# Antibody Fv variants against a DUF4156 domain-containing protein

The target is a DUF4156 domain-containing protein: MRTLHSVSLLLIVATSTVACTTQLTDAGQQVNLVTASSVQACKVIKGFTVKGSSNGDALNMAFNKAAELGGDSVSIVNVEEDARIQTAALNCRR

The starting Fv, numbered sequentially along each chain: VH: QVQLVQSGAEVKKPGSSVKVSCKASGGDLNFVGTSWVRQAPGQGLEYLGWILLASDHKKYNEKFKGRVTITADKSTSTAYMELSSLRSEDTAVYYCARESVIIGDDDDFYYWGQGTMVTVSS VL: DVVMTQSPLSLPVTLGQPASISCRSSQSYGNGGVDSPLYWFQQRPGQSPRRLIYKASNRASGVPDRFSGSGSGTDFTLKISRVEAEDVGVYYCMQDFAGRLTFGQGTKLEIK

Folding the sequences together gives this model.
């Protein structure tokens, strides 16, 4: 039968992303990543989309921007191709 | 189907360090958190820290902050936990566990590695 | 500093009889705060933990329907309607908040 499962392995990362990777700020490091189980108790500040050079770059952008928007937390709502991530900045403090 | 394979058992002397690896086989999950948990003989489970595999984002249990370092190599889907200044009470089985972080996923899955026994003895 | 407290810590059960394990959180996350889901894990002798219940009451895939979870706020319960020999092991409740895991002490279930 078809053996296309090895297609998911892409060794593209090593050459293209080092200089373009967004660094987490100190504020971004403090942001909590909230999963589906916890997100419903949080207040949404703002939904936003980031697009990075890689998924890791986009994630760092998401943490940093959630902090800039005054959020203590961020959630990953949807992941699209080309490192495009739909996110929400959240306030989960009580 | 994801399987988590950890590095082999280690015997260490007090004051040294240990580095345990946790590699996913059968998939590359970019939006995956990896937690590290330990279990001393006959004792319960104790959380050490967490890393988001594809990014630099990490959290540590404050009890271990300063002694534990958690890193990842996303190109190999491998997470690492290093514990320094080892003491006899650090003798335990060390587990990794992985979870999806996307809120749209059905099930907040947890897959556990097989465990790595670390023995600290004089 | 959340503490998860399980009761009992040791639970000898006759084969085929029900078992009930209690887990109490030192803080209620439902009172104006973030609700963290409660998980139940089973650890059979010599094995890694295995997820039984997530979000307090949902059975994980492949878990027999004799396992059920309930509760809210600070008080949670795992029930096994009819204990089988393969159920021997230690059961842990766990709260997961943003990747920070807090475990109960464990309940050792034995067949008497």
């Amino acid at each position: 039968m078809r053996t296309l499962h090895s297609v998911s392995l892409l060794l593209i990362v090593a050459t293209s992303t080092v200089a373009c990777t967004t660094q987490l700020t100190d504020a971004g490091q403090q942001v909590n990543l909230v999963t589906a189980s916890s997100v419903q108790a949080c207040k949404v500040i703002k939904g936003f989309t980031v697009k990075g050079s890689s998924n890791g770059d986009a994630l760092n952008m998401a943490f940093n921007k959630a902090a800039e928007l005054g959020g203590d937390s961020v959630s990953i709502v949807n992941v699209e191709e080309d490192a495009r991530i739909q996110t929400a900045a959240l306030n989960c403090r009580r | 189907q994801v399987q988590l394979v950890q590095s082999g058992a280690e015997v260490k002397k007090p004051g040294s360090s240990v580095k345990v690896s946790c590699k996913a086989s059968g998939g590359d999950l970019n939006f995956v958190g990896t937690s590290w948990v330990r279990q001393a003989p006959g004792q319960g489970l104790e959380y050490l820290g967490w890393i988001l595999l594809a990014s630099d984002h990490k959290k540590y249990n404050e009890k271990f902050k300063g002694r534990v370092t958690i890193t990842a190599d996303k190109s190999t889907s491998t997470a690492y936990m290093e514990l320094s200044s080892l003491r006899s009470e650090d003798t335990a089985v060390y587990y990794c566990a992985r979870e999806s972080v996307i809120i749209g996923d059905d099930d907040d899955f947890y897959y556990w590695g097989q465990g790595t026994m670390v023995t600290v003895s004089s | 500093d959340v503490v998860m407290t399980q009761s009992p810590l040791s639970l000898p059960v006759t084969l085929g009889q029900p078992a009930s394990i209690s887990c109490r959180s030192s803080q209620s996350y439902g009172n104006g705060g973030v609700d963290s889901p409660l998980y139940w894990f089973q650890q059979r002798p010599g094995q890694s933990p295995r997820r039984l219940i997530y979000k307090a009451s949902n059975r994980a895939s492949g878990v027999p329907d004799r396992f059920s979870g309930s509760g809210s706020g600070t008080d949670f319960t795992l029930k096994i309607s009819r204990v089988e020999a393969e159920d021997v092991g230690v059961y842990y409740c766990m709260q997961d908040f943003a990747g920070r895991l807090t475990f109960g002490q464990g309940t050792k279930l034995e067949i008497k």

Nothing here is measured in the lab; all structures and effects on binding are computational predictions.

## Heavy-chain loops and CDR-L3

The first mutant combines heavy-chain F31H and L52G. In CDR-H1, F31 rests against target N55, L59, V79 and I85, while L52 in CDR-H2 touches target L33, L59 and F63. Predicted affinity is far lower than for the start, which remains the running best. The model cannot place this mutant reliably, so its contacts are unknown. A more polar ring and a deleted side chain probably leave this largely hydrophobic surface poorly covered, though the two effects can't be separated.

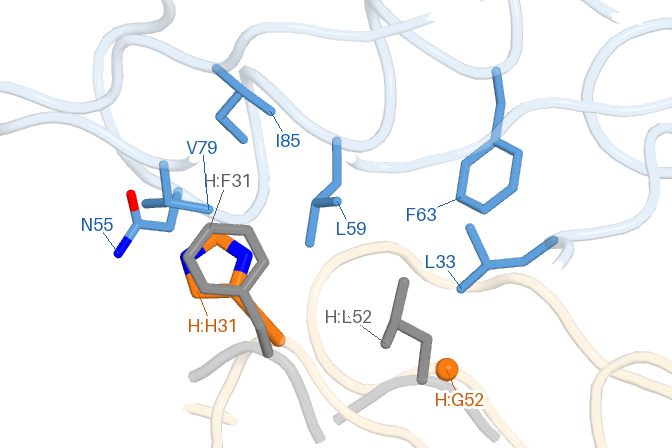
Heavy-chain F31H and L52G laid onto the earlier pose, with old side chains gray, new ones orange, and target L33, N55, L59, F63, V79 and I85 blue. Here and below, any dashes link polar atoms that lie close in one sampled model; a bond that most other predictions lack is treated as absent in the text.

Next come heavy-chain F31I, K59S and I103V. F31 sits as above, and K59 in CDR-H2 hydrogen-bonds to target N32 and the backbone of Q29 and Q30. I103 in CDR-H3 touches target T35, A36, S75 and V77 and forms a backbone hydrogen bond with I76. This mutant is less likely to bind, by the model, and is dropped. I31 keeps target N55 and V79 but loses L59 and I85, and S59 makes no lasting contact. V103 retains the backbone bond among slightly different neighbours. The combined loss of contact may explain the drop, but no edit is isolated.

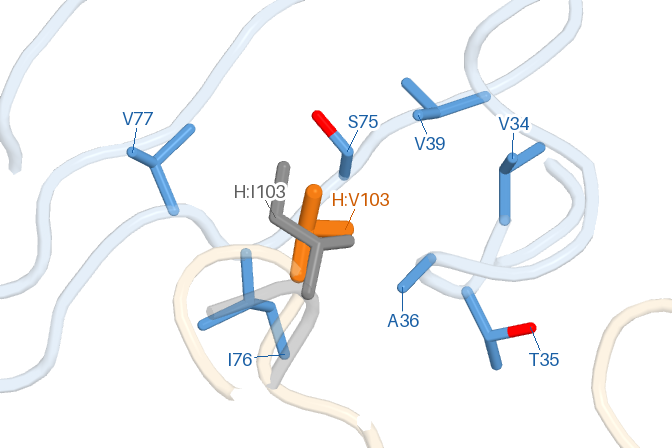
Heavy-chain I103V beside target T35, A36, V39, S75, I76 and V77.

Another mutant joins heavy-chain N30D to light-chain V34G and A98L. N30 in CDR-H1 only grazes target N55, V34 in CDR-L1 has no stable partner, and A98 in CDR-L3 touches target N32. Predicted affinity is higher, and all three edits enter the running best. D30 now sits against target N55 and hydrogen-bonds to it, L98 still touches N32, and G34 stays out of contact. Heavy-chain L52 loses target L33. A carboxylate accepting a hydrogen bond from the asparagine amide is a plausible source of the gain, although the larger leucine or a more flexible CDR-L1 could contribute.

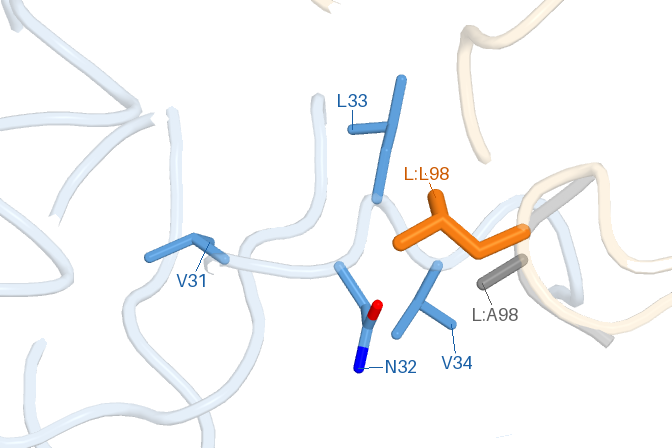
Light-chain A98L with target V31, N32, L33 and V34.

## Along CDR-H3

Heavy-chain D106E lengthens an acidic residue that has no regular contact with the target. Predicted affinity is about the same, so the running best keeps D106. The glutamate finds no partner either, as might be expected when the charge is preserved at a position outside the contact surface.

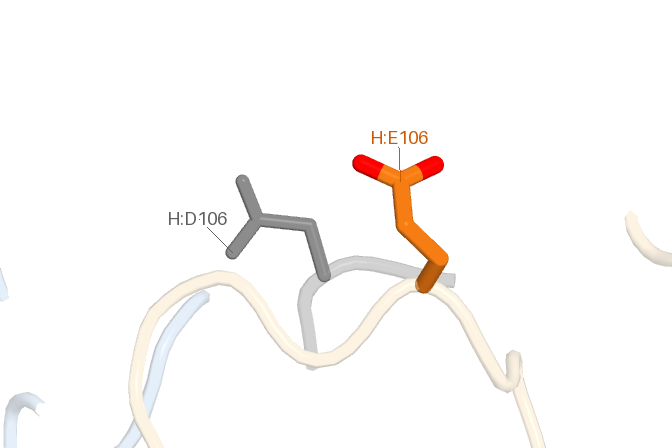
Heavy-chain D106E, with the old binder laid onto the new pose and no target residue near enough to draw.

Heavy-chain V101K and I102M arrive with light-chain G30N. V101 lies against target L33 and I102 against V79, while G30 in CDR-L1 brushes target A41. By the model, the mutant is far less likely to bind, and it is discarded. K101 holds no steady contact, M102 shifts to target L33, V34 and T35, and N30 still only brushes A41. Heavy-chain I103 also loses its backbone hydrogen bond to target I76. This suggests a displaced loop, perhaps because a charged lysine fits poorly beside a leucine, though the methionine may share responsibility.

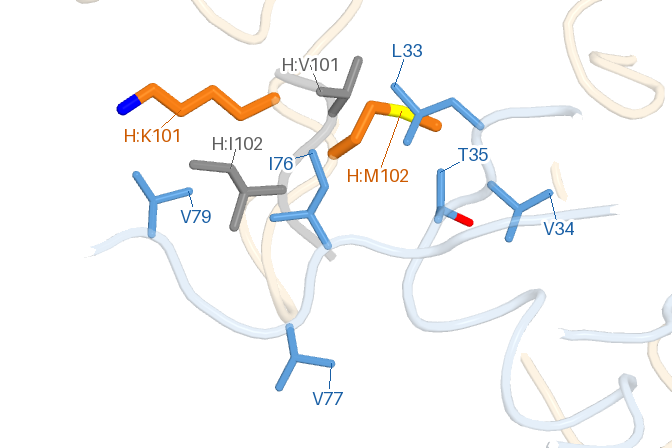
Heavy-chain V101K and I102M with target L33, V34, T35, I76, V77 and V79.

Heavy-chain E99F changes a residue at the base of CDR-H3 that just reaches target T35. This gives higher predicted affinity, and F99 is carried forward. The ring now packs against T35, while heavy-chain I103 gives up some packing on target I76. Phenylalanine probably covers the threonine's methyl group without the cost of stripping water from a charged glutamate.

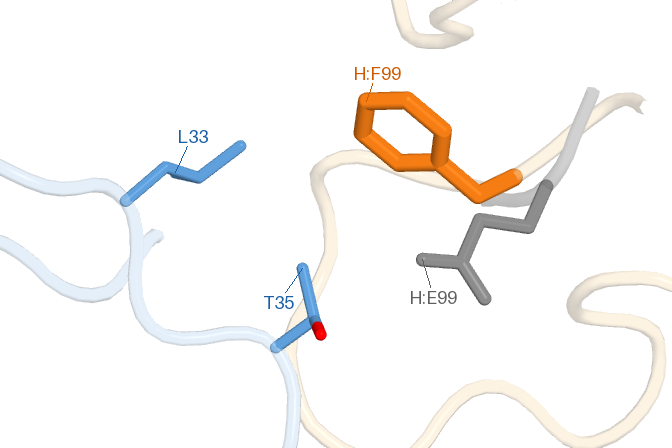
Heavy-chain E99F next to target L33 and T35.

## CDR-L1, CDR-H1 and the base of CDR-H3

Light-chain D35N removes the charge from a CDR-L1 residue that makes a backbone hydrogen bond with target S38. Predicted affinity is lower, and D35 stays. N35 bonds to target Q40 instead. The aspartate may hold the loop in a better position against this short helix, and the replacement bond apparently does not compensate.

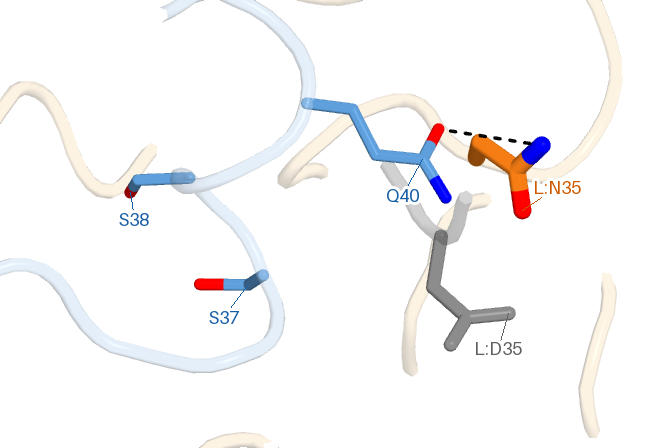
Light-chain D35N with target S37, S38 and Q40.

Heavy-chain F31L, made alone, replaces the ring that touches target N55, L59, V79 and I85. The model finds it about as likely to bind as the running best, which keeps F31. Leucine retains target N55 and V79. Heavy-chain D30 loses its hydrogen bond to N55, but heavy-chain V101 picks up target L59. An aromatic ring therefore seems dispensable here, possibly because a neighbour covers part of the vacated surface.

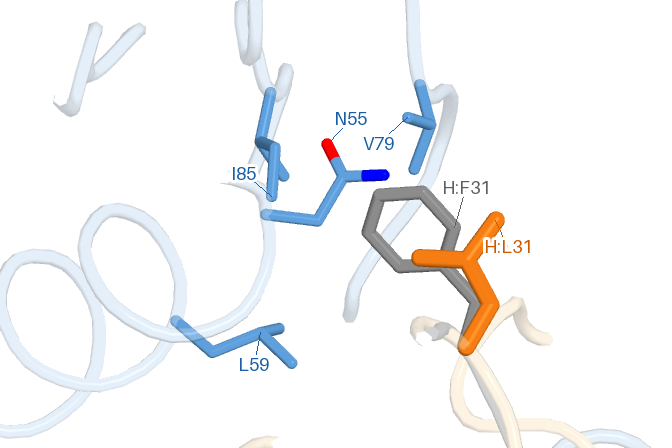
Heavy-chain F31L among target N55, L59, V79 and I85.

The next mutant carries heavy-chain S100T and V101T with light-chain Y29E. S100 skims target T35, V101 now touches target L33 and I76, and Y29 in CDR-L1 has no consistent contact. Predicted affinity comes out far lower, and none of the edits is kept. T100 still skims T35, T101 keeps L33 but loses I76, and E29 grazes target R94. Light-chain Y39 gains contact with target S37. A hydroxyl at the nonpolar 101 site may be costly, which would agree with the V101K mutant. Neither mutant isolates that position, however, and these modest contact changes don't fully explain so large a drop.

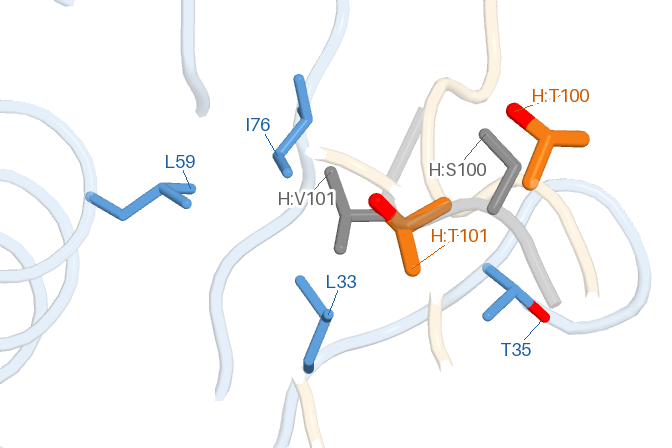
Heavy-chain S100T and V101T with target L33, T35, L59 and I76.

## Glycines in the light-chain loops

Light-chain G99V adds a side chain in CDR-L3, where the glycine makes only glancing contact with target L33. This mutant is more likely to bind, by the model, and becomes the running best. V99 packs against L33. Elsewhere in the light chain, Y39 gains contact with target S37, D96 hydrogen-bonds to it, and F97 reaches target S38, while heavy-chain K59 loses its packing on target N32. The valine probably fills a hydrophobic gap and helps seat the light chain against the helix.

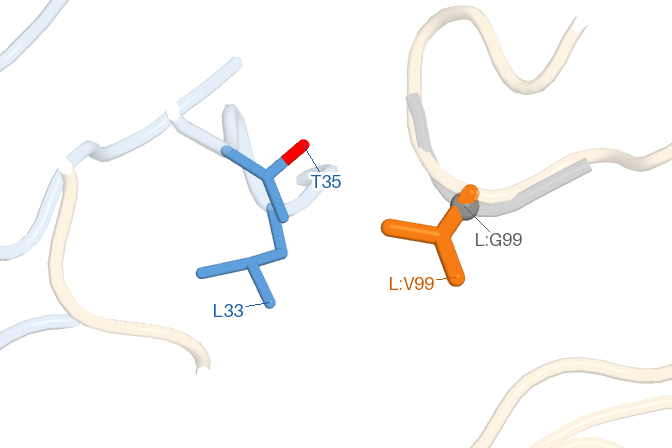
Light-chain G99V beside target L33 and T35.

Light-chain G32S alters a CDR-L1 glycine with no persistent target contact. There is little change in predicted affinity, and the edit is left out. The serine has no partner either, although light-chain D35 gains contact with target Q40. This position seems to tolerate a small side chain without making use of it.

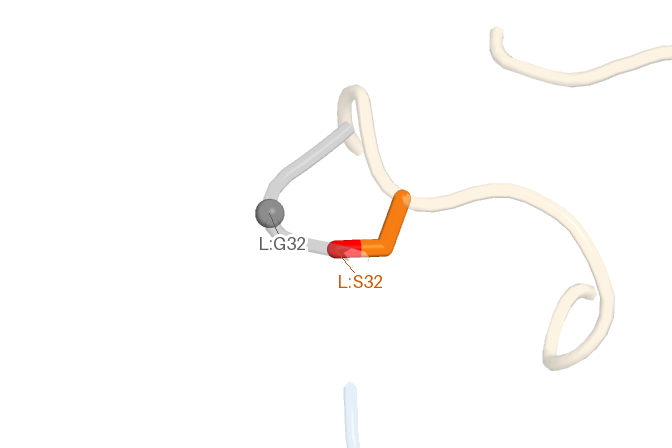
Light-chain G32S, with no target residue close enough to show.

## CDR-H2 and the loops around target S37

Heavy-chain L52I and I103F are combined with light-chain F97K. At this stage L52 touches target L59 and F63, and I103 touches target T35, A36 and V77 alongside its backbone bond to I76. F97 in CDR-L3 lies against target S38, A41 and C42. Predicted affinity holds roughly level, so the running best is unchanged. I52 keeps only F63 and K97 only S38, while F103 trades V77 for target V39 and preserves the backbone bond. Heavy-chain K59 regains packing on target N32, but heavy-chain F99 and light-chain Y39 and L98 lose packing on target T35, S37 and C92, respectively. The larger ring might offset those losses, but the contacts don't settle it.

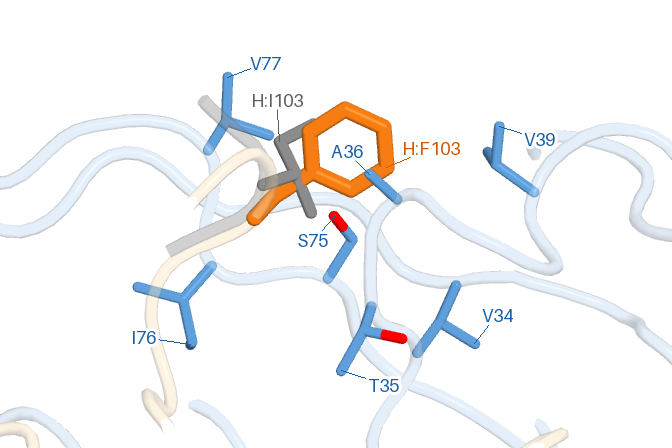
Heavy-chain I103F with target T35, A36, V39, S75, I76 and V77.

Heavy-chain H57N and K59Y change the polar side of CDR-H2. H57 touches target L24, Q29 and F63 and hydrogen-bonds to the backbone of Q29 and V31; K59 bonds to target N32 and the backbone of Q29 and Q30. By the model, binding is about equally likely, and neither edit is adopted. Those hydrogen bonds disappear: N57 just rests on L24 and F63, and Y59 has no stable contact. Heavy-chain S55, F99 and I103 gain target G56, L33 and V39, respectively, while heavy-chain L52 loses target L59. Either the new packing compensates, or the bonds are worth little because water can replace them.

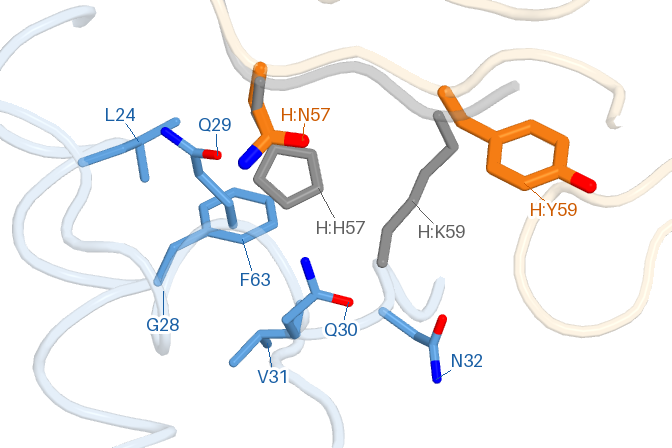
Heavy-chain H57N and K59Y with target L24, Q29, Q30, V31, N32 and F63.

Light-chain K55V shortens a CDR-L2 residue lying against target A36 and S37. Predicted affinity hardly moves, and the running best retains K55. Valine keeps only S37, to which light-chain Y39 now forms a hydrogen bond. The lysine's charge does not appear to be needed.

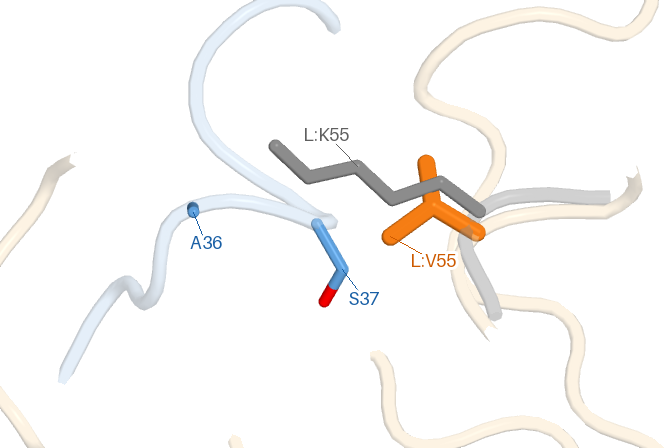
Light-chain K55V next to target A36 and S37.

Heavy-chain T34I is paired with light-chain P37L. T34 in CDR-H1 has no steady target partner, and P37 in CDR-L1 touches target S37. The pair has higher predicted affinity, and both edits join the running best. I34 remains out of contact, whereas L37 spans target S37 and S38. Light-chain Y39 switches from packing on S37 to hydrogen-bonding with it, and light-chain D96 adds packing there. Heavy-chain F99 gains target L33, while heavy-chain L52 and I103 lose target L59 and A36, respectively. Leucine's longer reach probably improves the fit around the helix, though I34 could help indirectly by supporting the heavy-chain loops.

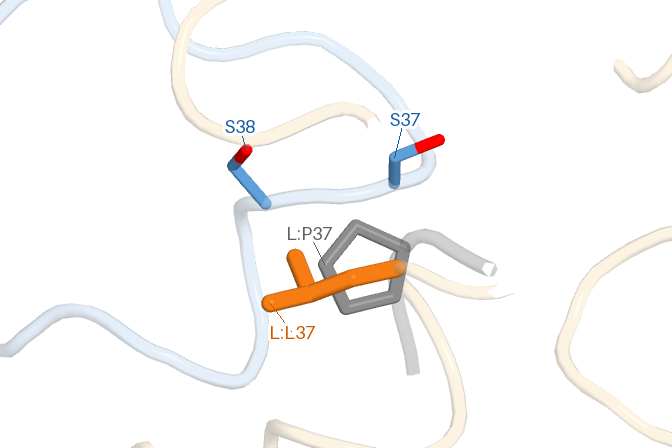
Light-chain P37L with target S37 and S38.

## The interface as a whole

The best design of the series carries heavy-chain N30D, T34I and E99F with light-chain V34G, P37L, A98L and G99V. Its predicted affinity is far higher than that of the start, and its interface is modelled with confidence.

Its sequence: VH: QVQLVQSGAEVKKPGSSVKVSCKASGGDLDFVGISWVRQAPGQGLEYLGWILLASDHKKYNEKFKGRVTITADKSTSTAYMELSSLRSEDTAVYYCARFSVIIGDDDDFYYWGQGTMVTVSS VL: DVVMTQSPLSLPVTLGQPASISCRSSQSYGNGGGDSLLYWFQQRPGQSPRRLIYKASNRASGVPDRFSGSGSGTDFTLKISRVEAEDVGVYYCMQDFLVRLTFGQGTKLEIK

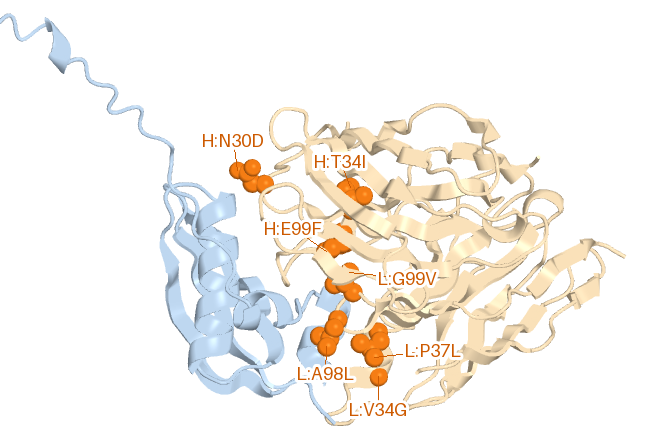
The whole final complex, with the target pale blue, the binder pale orange and side chains that differ from the start as orange spheres.

The predictions favor nonpolar cover over target L33 and T35, supplied by heavy-chain W50, F99, V101 and I103 and light-chain V99. The clearest evidence is at position 99 of each chain, where single hydrophobic edits raise predicted affinity. Heavy-chain I103 also makes the backbone bond to target I76, which survives with valine or phenylalanine. Heavy-chain F31, L52 and I102 extend the hydrophobic surface over target L59, F63, V79 and I85, and leucine serves about as well at 31.

Around that core, the model favors light-chain D35 over asparagine near target S38. Light-chain L37 on target S37 and S38, light-chain L98 by target N32, and a hydrogen-bond acceptor at heavy-chain 30 facing target N55 also look suitable, though each arrives with other edits. Heavy-chain 57, 59 and 106 and light-chain 32 and 55 tolerate some substitution.

The main thing to avoid is making the hydrophobic contacts polar or removing their side chains. Every large fall in predicted affinity includes such an edit, at heavy-chain 101 or at heavy-chain 31 and 52 together, although none of those edits is tested alone.